Reshaping a minibinder against a Sel1 repeat protein

A tyrosine stands out among the alanines and leucines on one helical face of our target, a Sel1 repeat family protein from Skeletonema marinoi. All structures and binding effects described here come from computer prediction, not from experiments.

Target sequence: MKATARSAACRLLEEAAIAGHPQARYNLAGYEWRNERFDRAVKHWIIAANLGYDDSIQRLKESYKDGLVSKEDFAGALRAHQAAIDATKSPQREAAEKYLAKNAHRIIYN

Starting binder sequence: NSDEEARKALKAIKKILEEKGGDFSEEAAVKMIEALKTIIENTDNKDILNTAFTLLVDIMILWLEKGEMSEKIKEASKETVEKYKKKMQ

The two are predicted to dock like this:
Amino acid sequence: MKATARSAACRLLEEAAIAGHPQARYNLAGYEWRNERFDRAVKHWIIAANLGYDDSIQRLKESYKDGLVSKEDFAGALRAHQAAIDATKSPQREAAEKYLAKNAHRIIYN
Amino acid sequence: NSDEEARKALKAIKKILEEKGGDFSEEAAVKMIEALKTIIENTDNKDILNTAFTLLVDIMILWLEKGEMSEKIKEASKETVEKYKKKMQ
Repeated sequence: MKATARSAACRLLEEAAIAGHPQARYNLAGYEWRNERFDRAVKHWIIAANLGYDDSIQRLKESYKDGLVSKEDFAGALRAHQAAIDATKSPQREAAEKYLAKNAHRIIYN
Repeated sequence: NSDEEARKALKAIKKILEEKGGDFSEEAAVKMIEALKTIIENTDNKDILNTAFTLLVDIMILWLEKGEMSEKIKEASKETVEKYKKKMQ
């Protein structure tokens, strides 16, 4: 019974996070984790990592050490994450990444 | 310019969420969501669009952690999701 009303709100949140930048999906994974839905959290962190979101890799590493993600899934996420990074490396992206790394504090909080 | 004003508004909203967590009124939440919707409607800058939308998701998360998302917050959020999706097509 509780699932009906809360499920609708949770489905809207999932729809929103899926539509957004990988950071939004990463944030959803944190919400799932705090609500002890560890399988859902890991699933979302894997997807965010596959999309190139670096913070997800650290969460998956911790989850692997805690026995909440399999060696196969963790290794797969690492390979997919590296592939996503490599696919987006272009002269323009490398220049932007160097600029952002050099100016990260100012850009992030400007 | 309007993108600079949007960045200032996003920074202000982000600061509110960091300082108060979920400790803000439903009225404040709706006002923040409507501001995010306005920002999304008035820019083509992908960084601003994605920052605004990530903050929307953060507001939704905070309200769900308080127990449930009110109908006003749910409706404003749904409208904002639709605007973002159209911008990103």

That tyrosine is target Y31. Helix 3 of the 89-residue binder runs from target H21 across A16 and L13 to Y31, while helix 4 lies along L12, E15 and A19. Each variant makes one or more swaps in the parent, the best binder so far.

Start with K11R/V57I/E65Q. Binder K11, in helix 1, has no lasting target contact. In helix 3, V57 rests on target A16 and A24, while E65 touches Y31 and forms a salt bridge with R34. When you put these swaps into the binder, predicted affinity falls. I57 additionally reaches target L13, but Q65 loses the salt bridge, as does binder K85 with target E15. The lost charge pairs may outweigh the added packing.

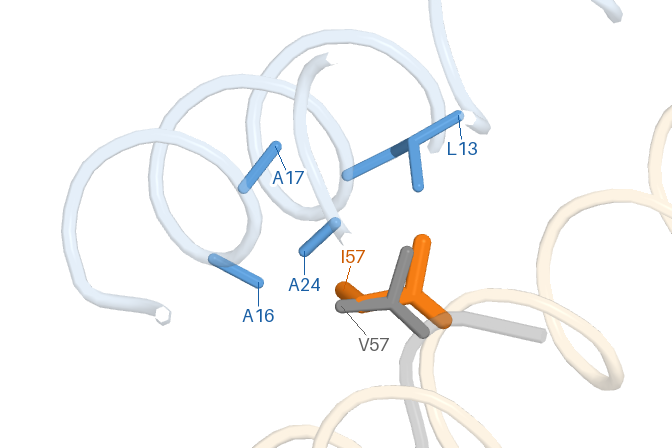
V57I beside target L13, A16, A17 and A24, with the old side chain gray, the new one orange and target residues blue. Only one of the repeated predictions is pictured each time, with dashes for its possible hydrogen bonds; the text counts only contacts that most of the models share.

E65R alone reverses the charge facing target R34. It would seem to leave predicted affinity far lower. The binder has no reliable placement, plausibly because an attraction has become a repulsion between arginines.

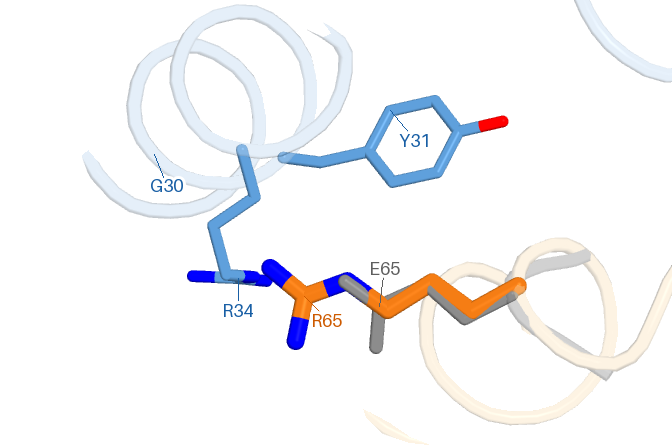
E65R overlaid on the parent's pose, near target Y31 and R34.

L64V shortens a helix 3 leucine that touches target A9, L13 and Y31. If this swap were made, binding would probably be severely compromised. Valine keeps A9 and Y31 but misses L13, and binder K78 leaves target L12. Reach appears to matter here.

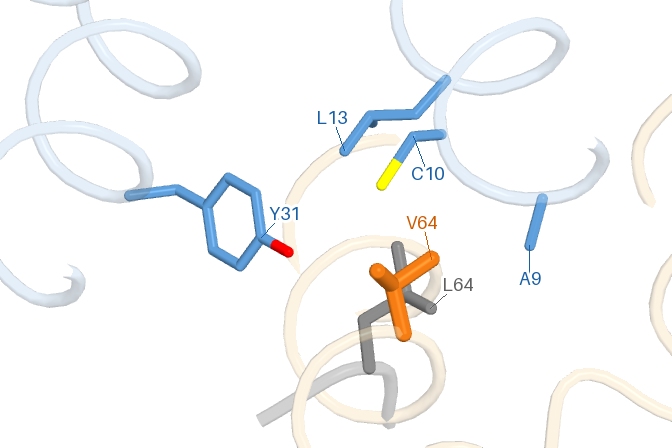
L64V with target A9, C10, L13 and Y31.

L62H/M69F/K74Y changes binder L62 in helix 3, which has no stable target contact, loop residue M69, which grazes target A9, and K74 in helix 4, which brushes L12. If the binder takes on these swaps, its engagement is expected to be enhanced. F69 settles on target A5, Y74 covers A8, A9 and L12, and H62 stays uninvolved. Small alanines likely leave room for aromatic rings to lie close to the helix, though no swap can be credited alone. This variant becomes the parent.

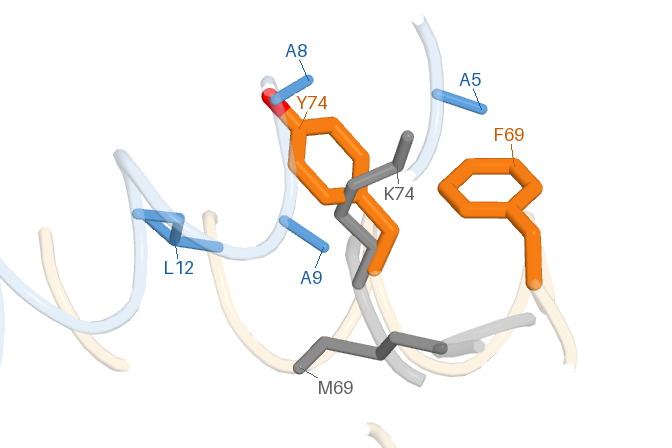
K74Y and M69F with target A5, A8, A9 and L12.

F53N replaces a helix 3 ring lying over target A16, A19 and G20. The computed verdict is improved binding. N53 hydrogen-bonds to the backbone of A16, while binder T54 gains target A24 and V57 gains L13 and A17. The smaller, polar side chain may let the helix sit closer. F53N joins the parent.

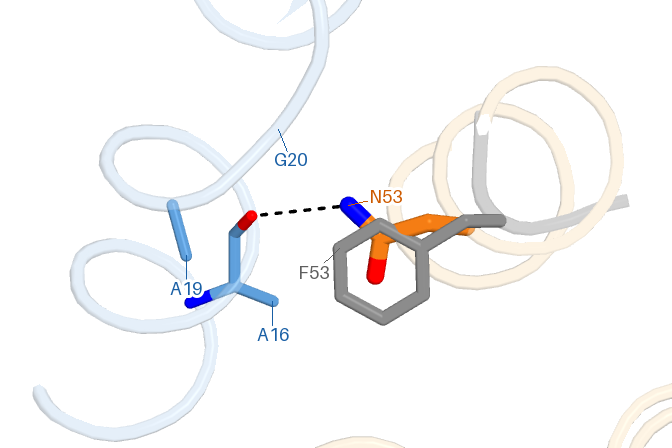
F53N with target A16, A19 and G20.

In I61V/E65F/K78R, binder I61 starts against target L13, N27 and Y31, E65 against Y31 and R34, and K78 against L12. When you put in these swaps, predicted affinity falls sharply. V61 loses N27, F65 keeps Y31 without the salt bridge, and R78 stays on L12. An aromatic neighbor for Y31 apparently cannot offset the losses.

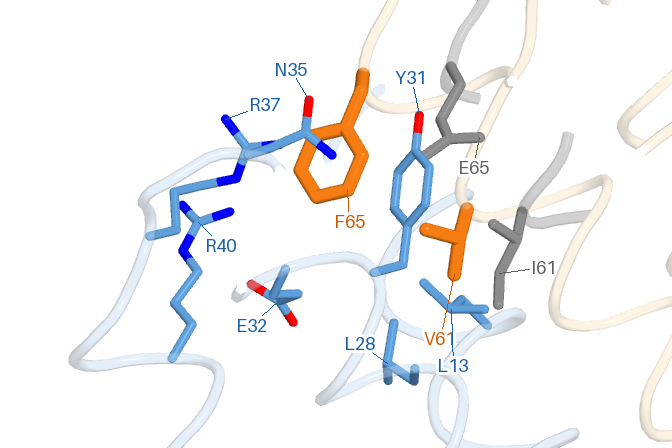
I61V and E65F with target residues including L13, L28 and Y31.

N53V/L64Y/Y84L alters the binder's hydrogen-bonding N53, its L64, which now also meets target R6 and C10, and its helix 4 Y84, which covers A19 and G20. It would seem that this leaves modelled affinity much lower. The binder shifts, with V53 touching only G20, Y64 only A9 and L84 only A19. Tyrosine may fit poorly in leucine's place, and valine cannot supply asparagine's hydrogen bond.

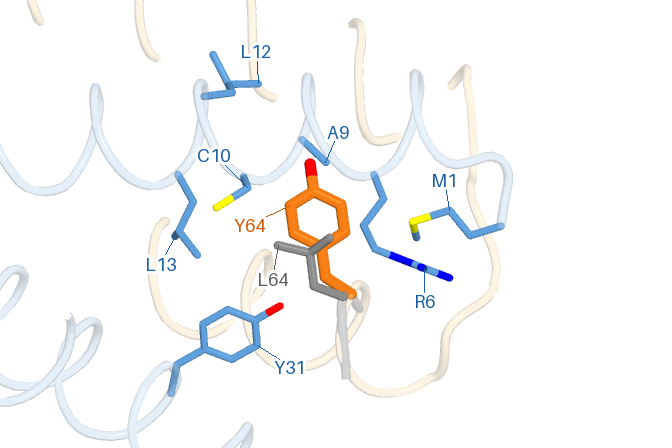
L64Y amid target residues including R6, A9, L13 and Y31.

D58N neutralizes a helix 3 aspartate that hydrogen-bonds to target N27. If it were made, binding would probably be about the same. N58 keeps the bond, suggesting that it needs no charge, although binder T54 slips off target A24. The parent stays.

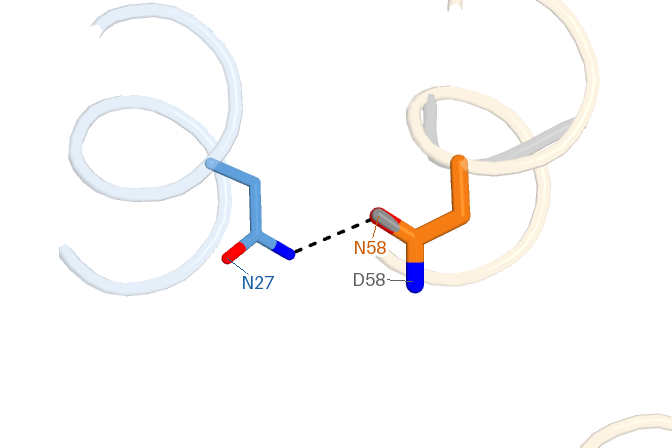
D58N with target N27.

N50I/N53V/I61L acts along helix 3, where N50 touches target H21, N53 bonds to A16, and I61 meets L13, N27 and Y31. With these swaps, the binder's engagement is expected to be greatly impaired. I50 adds target G20 and L61 adds L28, but V53 merely rests on A16. Binder T54 trades its packing for a hydrogen bond to the H21 backbone, and L64 loses target A9. New contacts may come at the expense of how the whole helix sits.

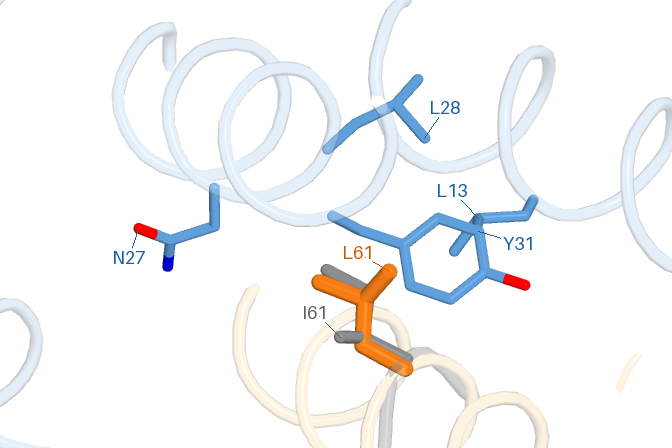
I61L near target L13, N27, L28 and Y31, with the parent overlaid on the new pose.

N50R/V57A/Y74M changes the binder's N50 beside target H21, its V57 among L13, A16, A17 and A24, and its Y74 over A8, A9 and L12. The predicted verdict is greatly reduced binding. No dependable arrangement emerges, so contacts cannot explain it, but lost hydrophobic surface at 57 and 74 is a reasonable suspect.

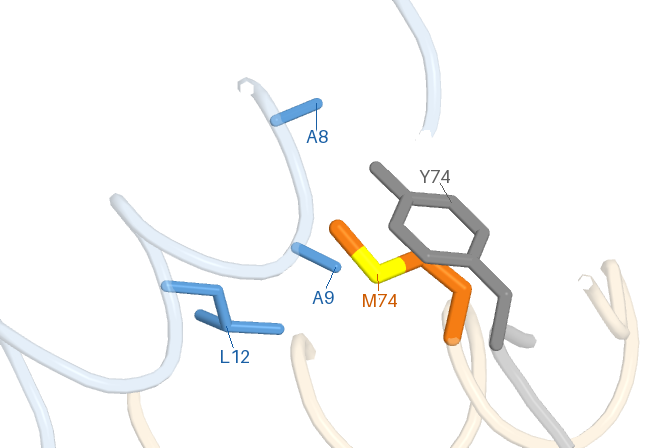
Y74M with target A8, A9 and L12.

Before T54Y/M60D/F69Q, binder T54 touches target Q23 and A24, M60 lies on L12 and L13, and F69 on A5. When you introduce these swaps, computed affinity drops steeply. The complex becomes uncertain. Burying aspartate against leucines is probably costly, though the other swaps may contribute.

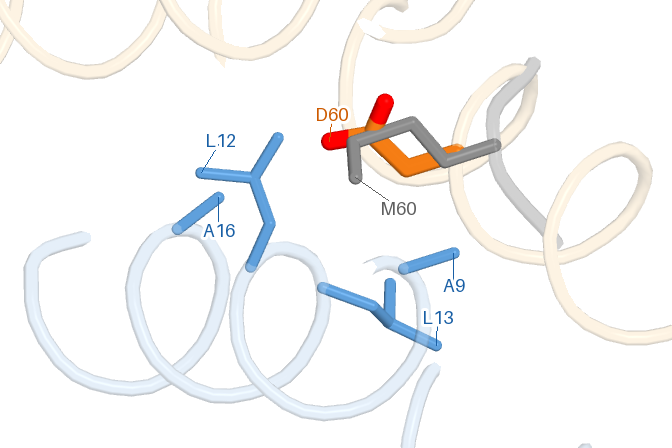
M60D overlaid on the parent's pose, near target A9, L12, L13 and A16.

L64D/S77Y/K85H involves binder L64, nestled among target residues including L13 and Y31, S77, which skims L12, and K85, which pairs with E15 and touches A19. It would seem to leave predicted affinity far lower. The binder finds no convincing position, perhaps because a charge enters a nonpolar hollow while target E15 loses its lysine partner.

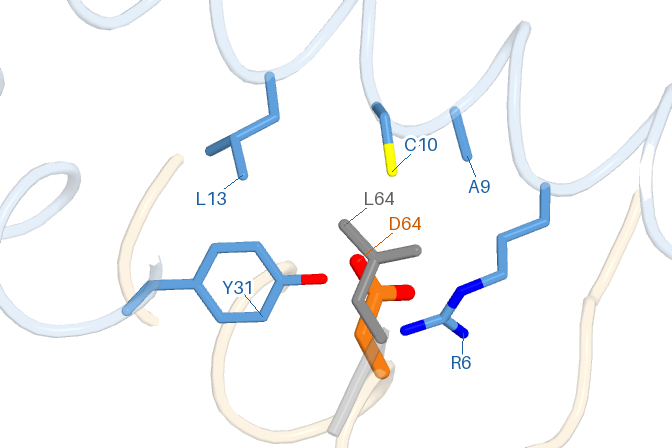
L64D overlaid on the parent's pose, near target R6, A9, C10, L13 and Y31.

N53D/I61P/K85E replaces the binder's partners for the target A16 backbone, the patch around Y31, and E15, respectively. If these swaps were made, binding would probably be badly compromised. No trustworthy complex results. Aspartate cannot donate a hydrogen bond as asparagine does, proline disrupts helices, and glutamate should repel E15, so any of them could be responsible.

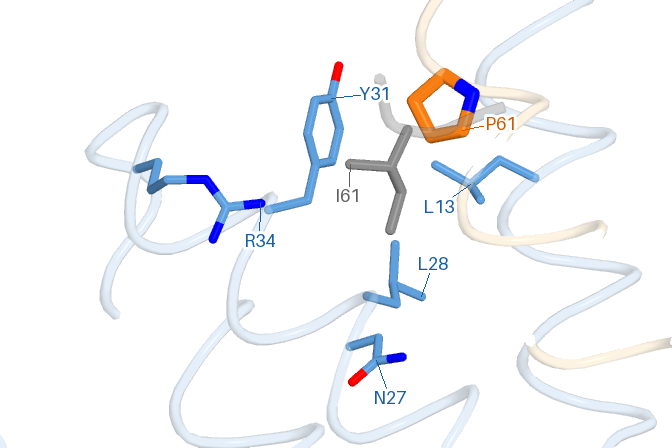
I61P overlaid on the parent's pose, near target L13, N27 and Y31.

E5K reverses a helix 1 charge with no persistent target contact. If the binder takes it on, engagement will likely be roughly preserved. K5 finds no partner either, which may explain the indifference, although binder T54 loses target A24. The parent is kept.

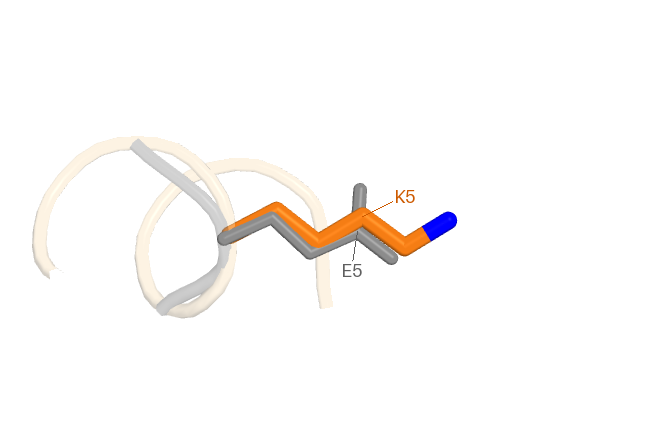
E5K, with no target residue near enough to draw.

I61M/L64I/E65R changes the helix 3 residues around target Y31, including the partner of R34. The modelled verdict is much weaker binding. M61 keeps its predecessor's contacts, but I64 loses Y31, and R65 only grazes it and forms no salt bridge. Since E65R was damaging alone in an earlier parent, it may account for much of this.

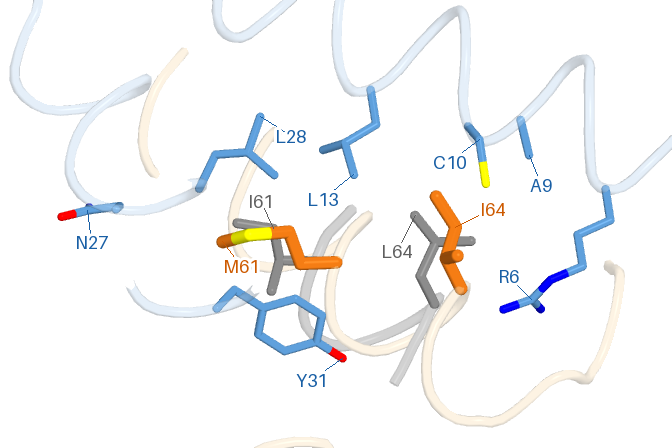
L64I and I61M with target residues including A9, L13, N27 and Y31.

Y74F/V81L/Y84L runs along helix 4, where Y74 covers target A8, A9 and L12, V81 meets L12, E15 and A16, and Y84 covers A19 and G20. When you make these swaps, predicted affinity falls a long way. F74 keeps its contacts, but L81 loses L12 and L84 has no lasting contact. This hints that the far end of the helix loosens.

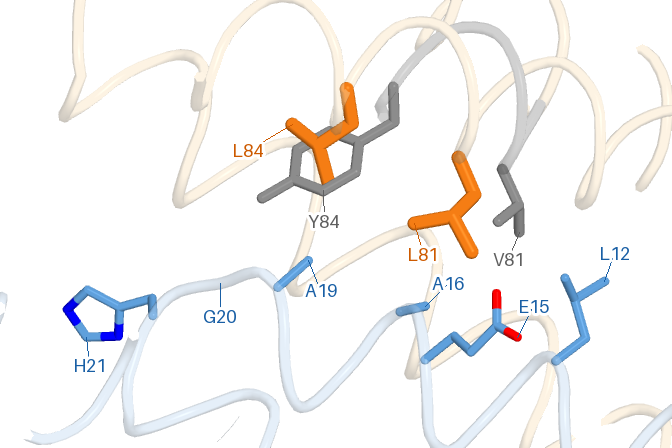
V81L and Y84L with target residues including L12, E15, A19 and G20.

K14R/V57F/Y74F alters binder K14, off the interface in helix 1, V57, among target L13 and nearby alanines, and Y74, over A8, A9 and L12. It would seem that computed affinity ends up far lower. The binder's placement is unreliable. Phenylalanine may be too large for valine's space, though that swap is not tested alone.

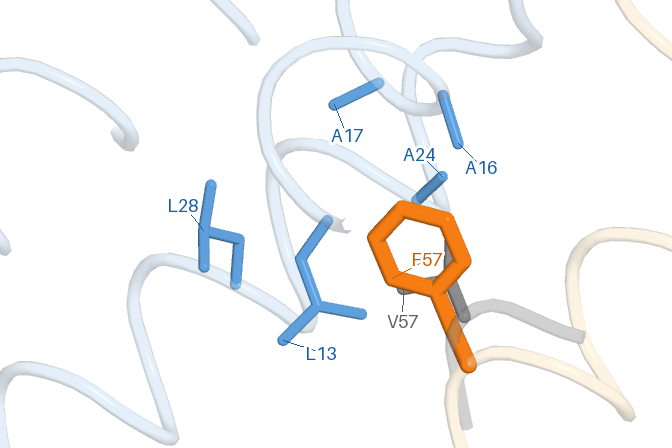
V57F with target L13, A16, A17, A24 and L28.

L64F enlarges the binder leucine that meets target R6, A9, C10, L13 and Y31. If it were made, binding would probably be compromised. F64 touches the same residues and binder F69 gains target A9, but the backbone hydrogen bond from position 64 to R6 disappears. Shape seems to count as well as hydrophobicity.

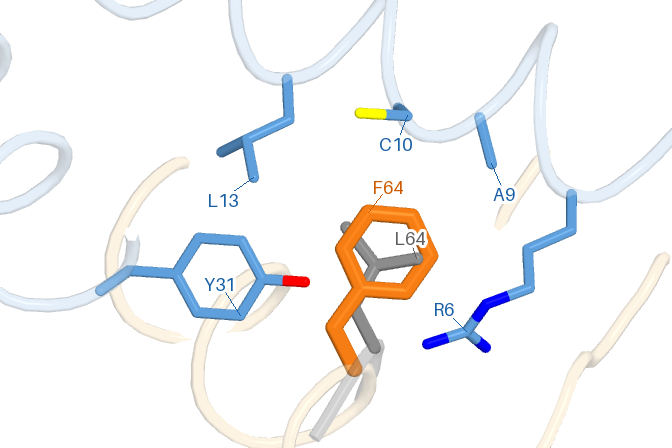
L64F with target R6, A9, C10, L13 and Y31.

The best design overall carries F53N/L62H/M69F/K74Y. Its interface is confidently modelled, and it is predicted to bind far better than the starting binder.

Final sequence: NSDEEARKALKAIKKILEEKGGDFSEEAAVKMIEALKTIIENTDNKDILNTANTLLVDIMIHWLEKGEFSEKIYEASKETVEKYKKKMQ

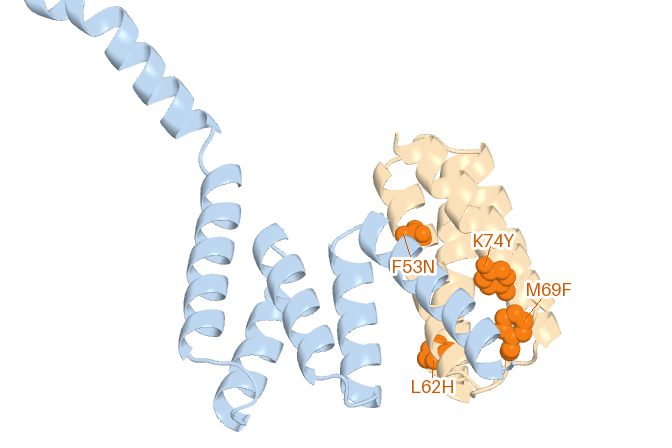
The final complex, with the target pale blue, the binder pale orange and side chains that differ from the start as orange spheres.

The predictions favor a closely fitted hydrophobic strip on binder helix 3, with V57, M60, I61 and L64 gathered around target L13. The evidence is clearest at 64, where leucine outperforms both valine and phenylalanine. Polar partners flank the strip: asparagine at 53 for the target A16 backbone, aspartate or asparagine at 58 for N27, and glutamate at 65 for R34.

On evidence from combined swaps, the predictions also favor aromatic rings at binder positions 69, 74 and 84 over the target's alanine-rich surface, valine at 81, and lysine at 85 opposite target E15. They argue against arginine at 65 and, less directly, against acidic residues or proline in the hydrophobic strip and large size changes at 57.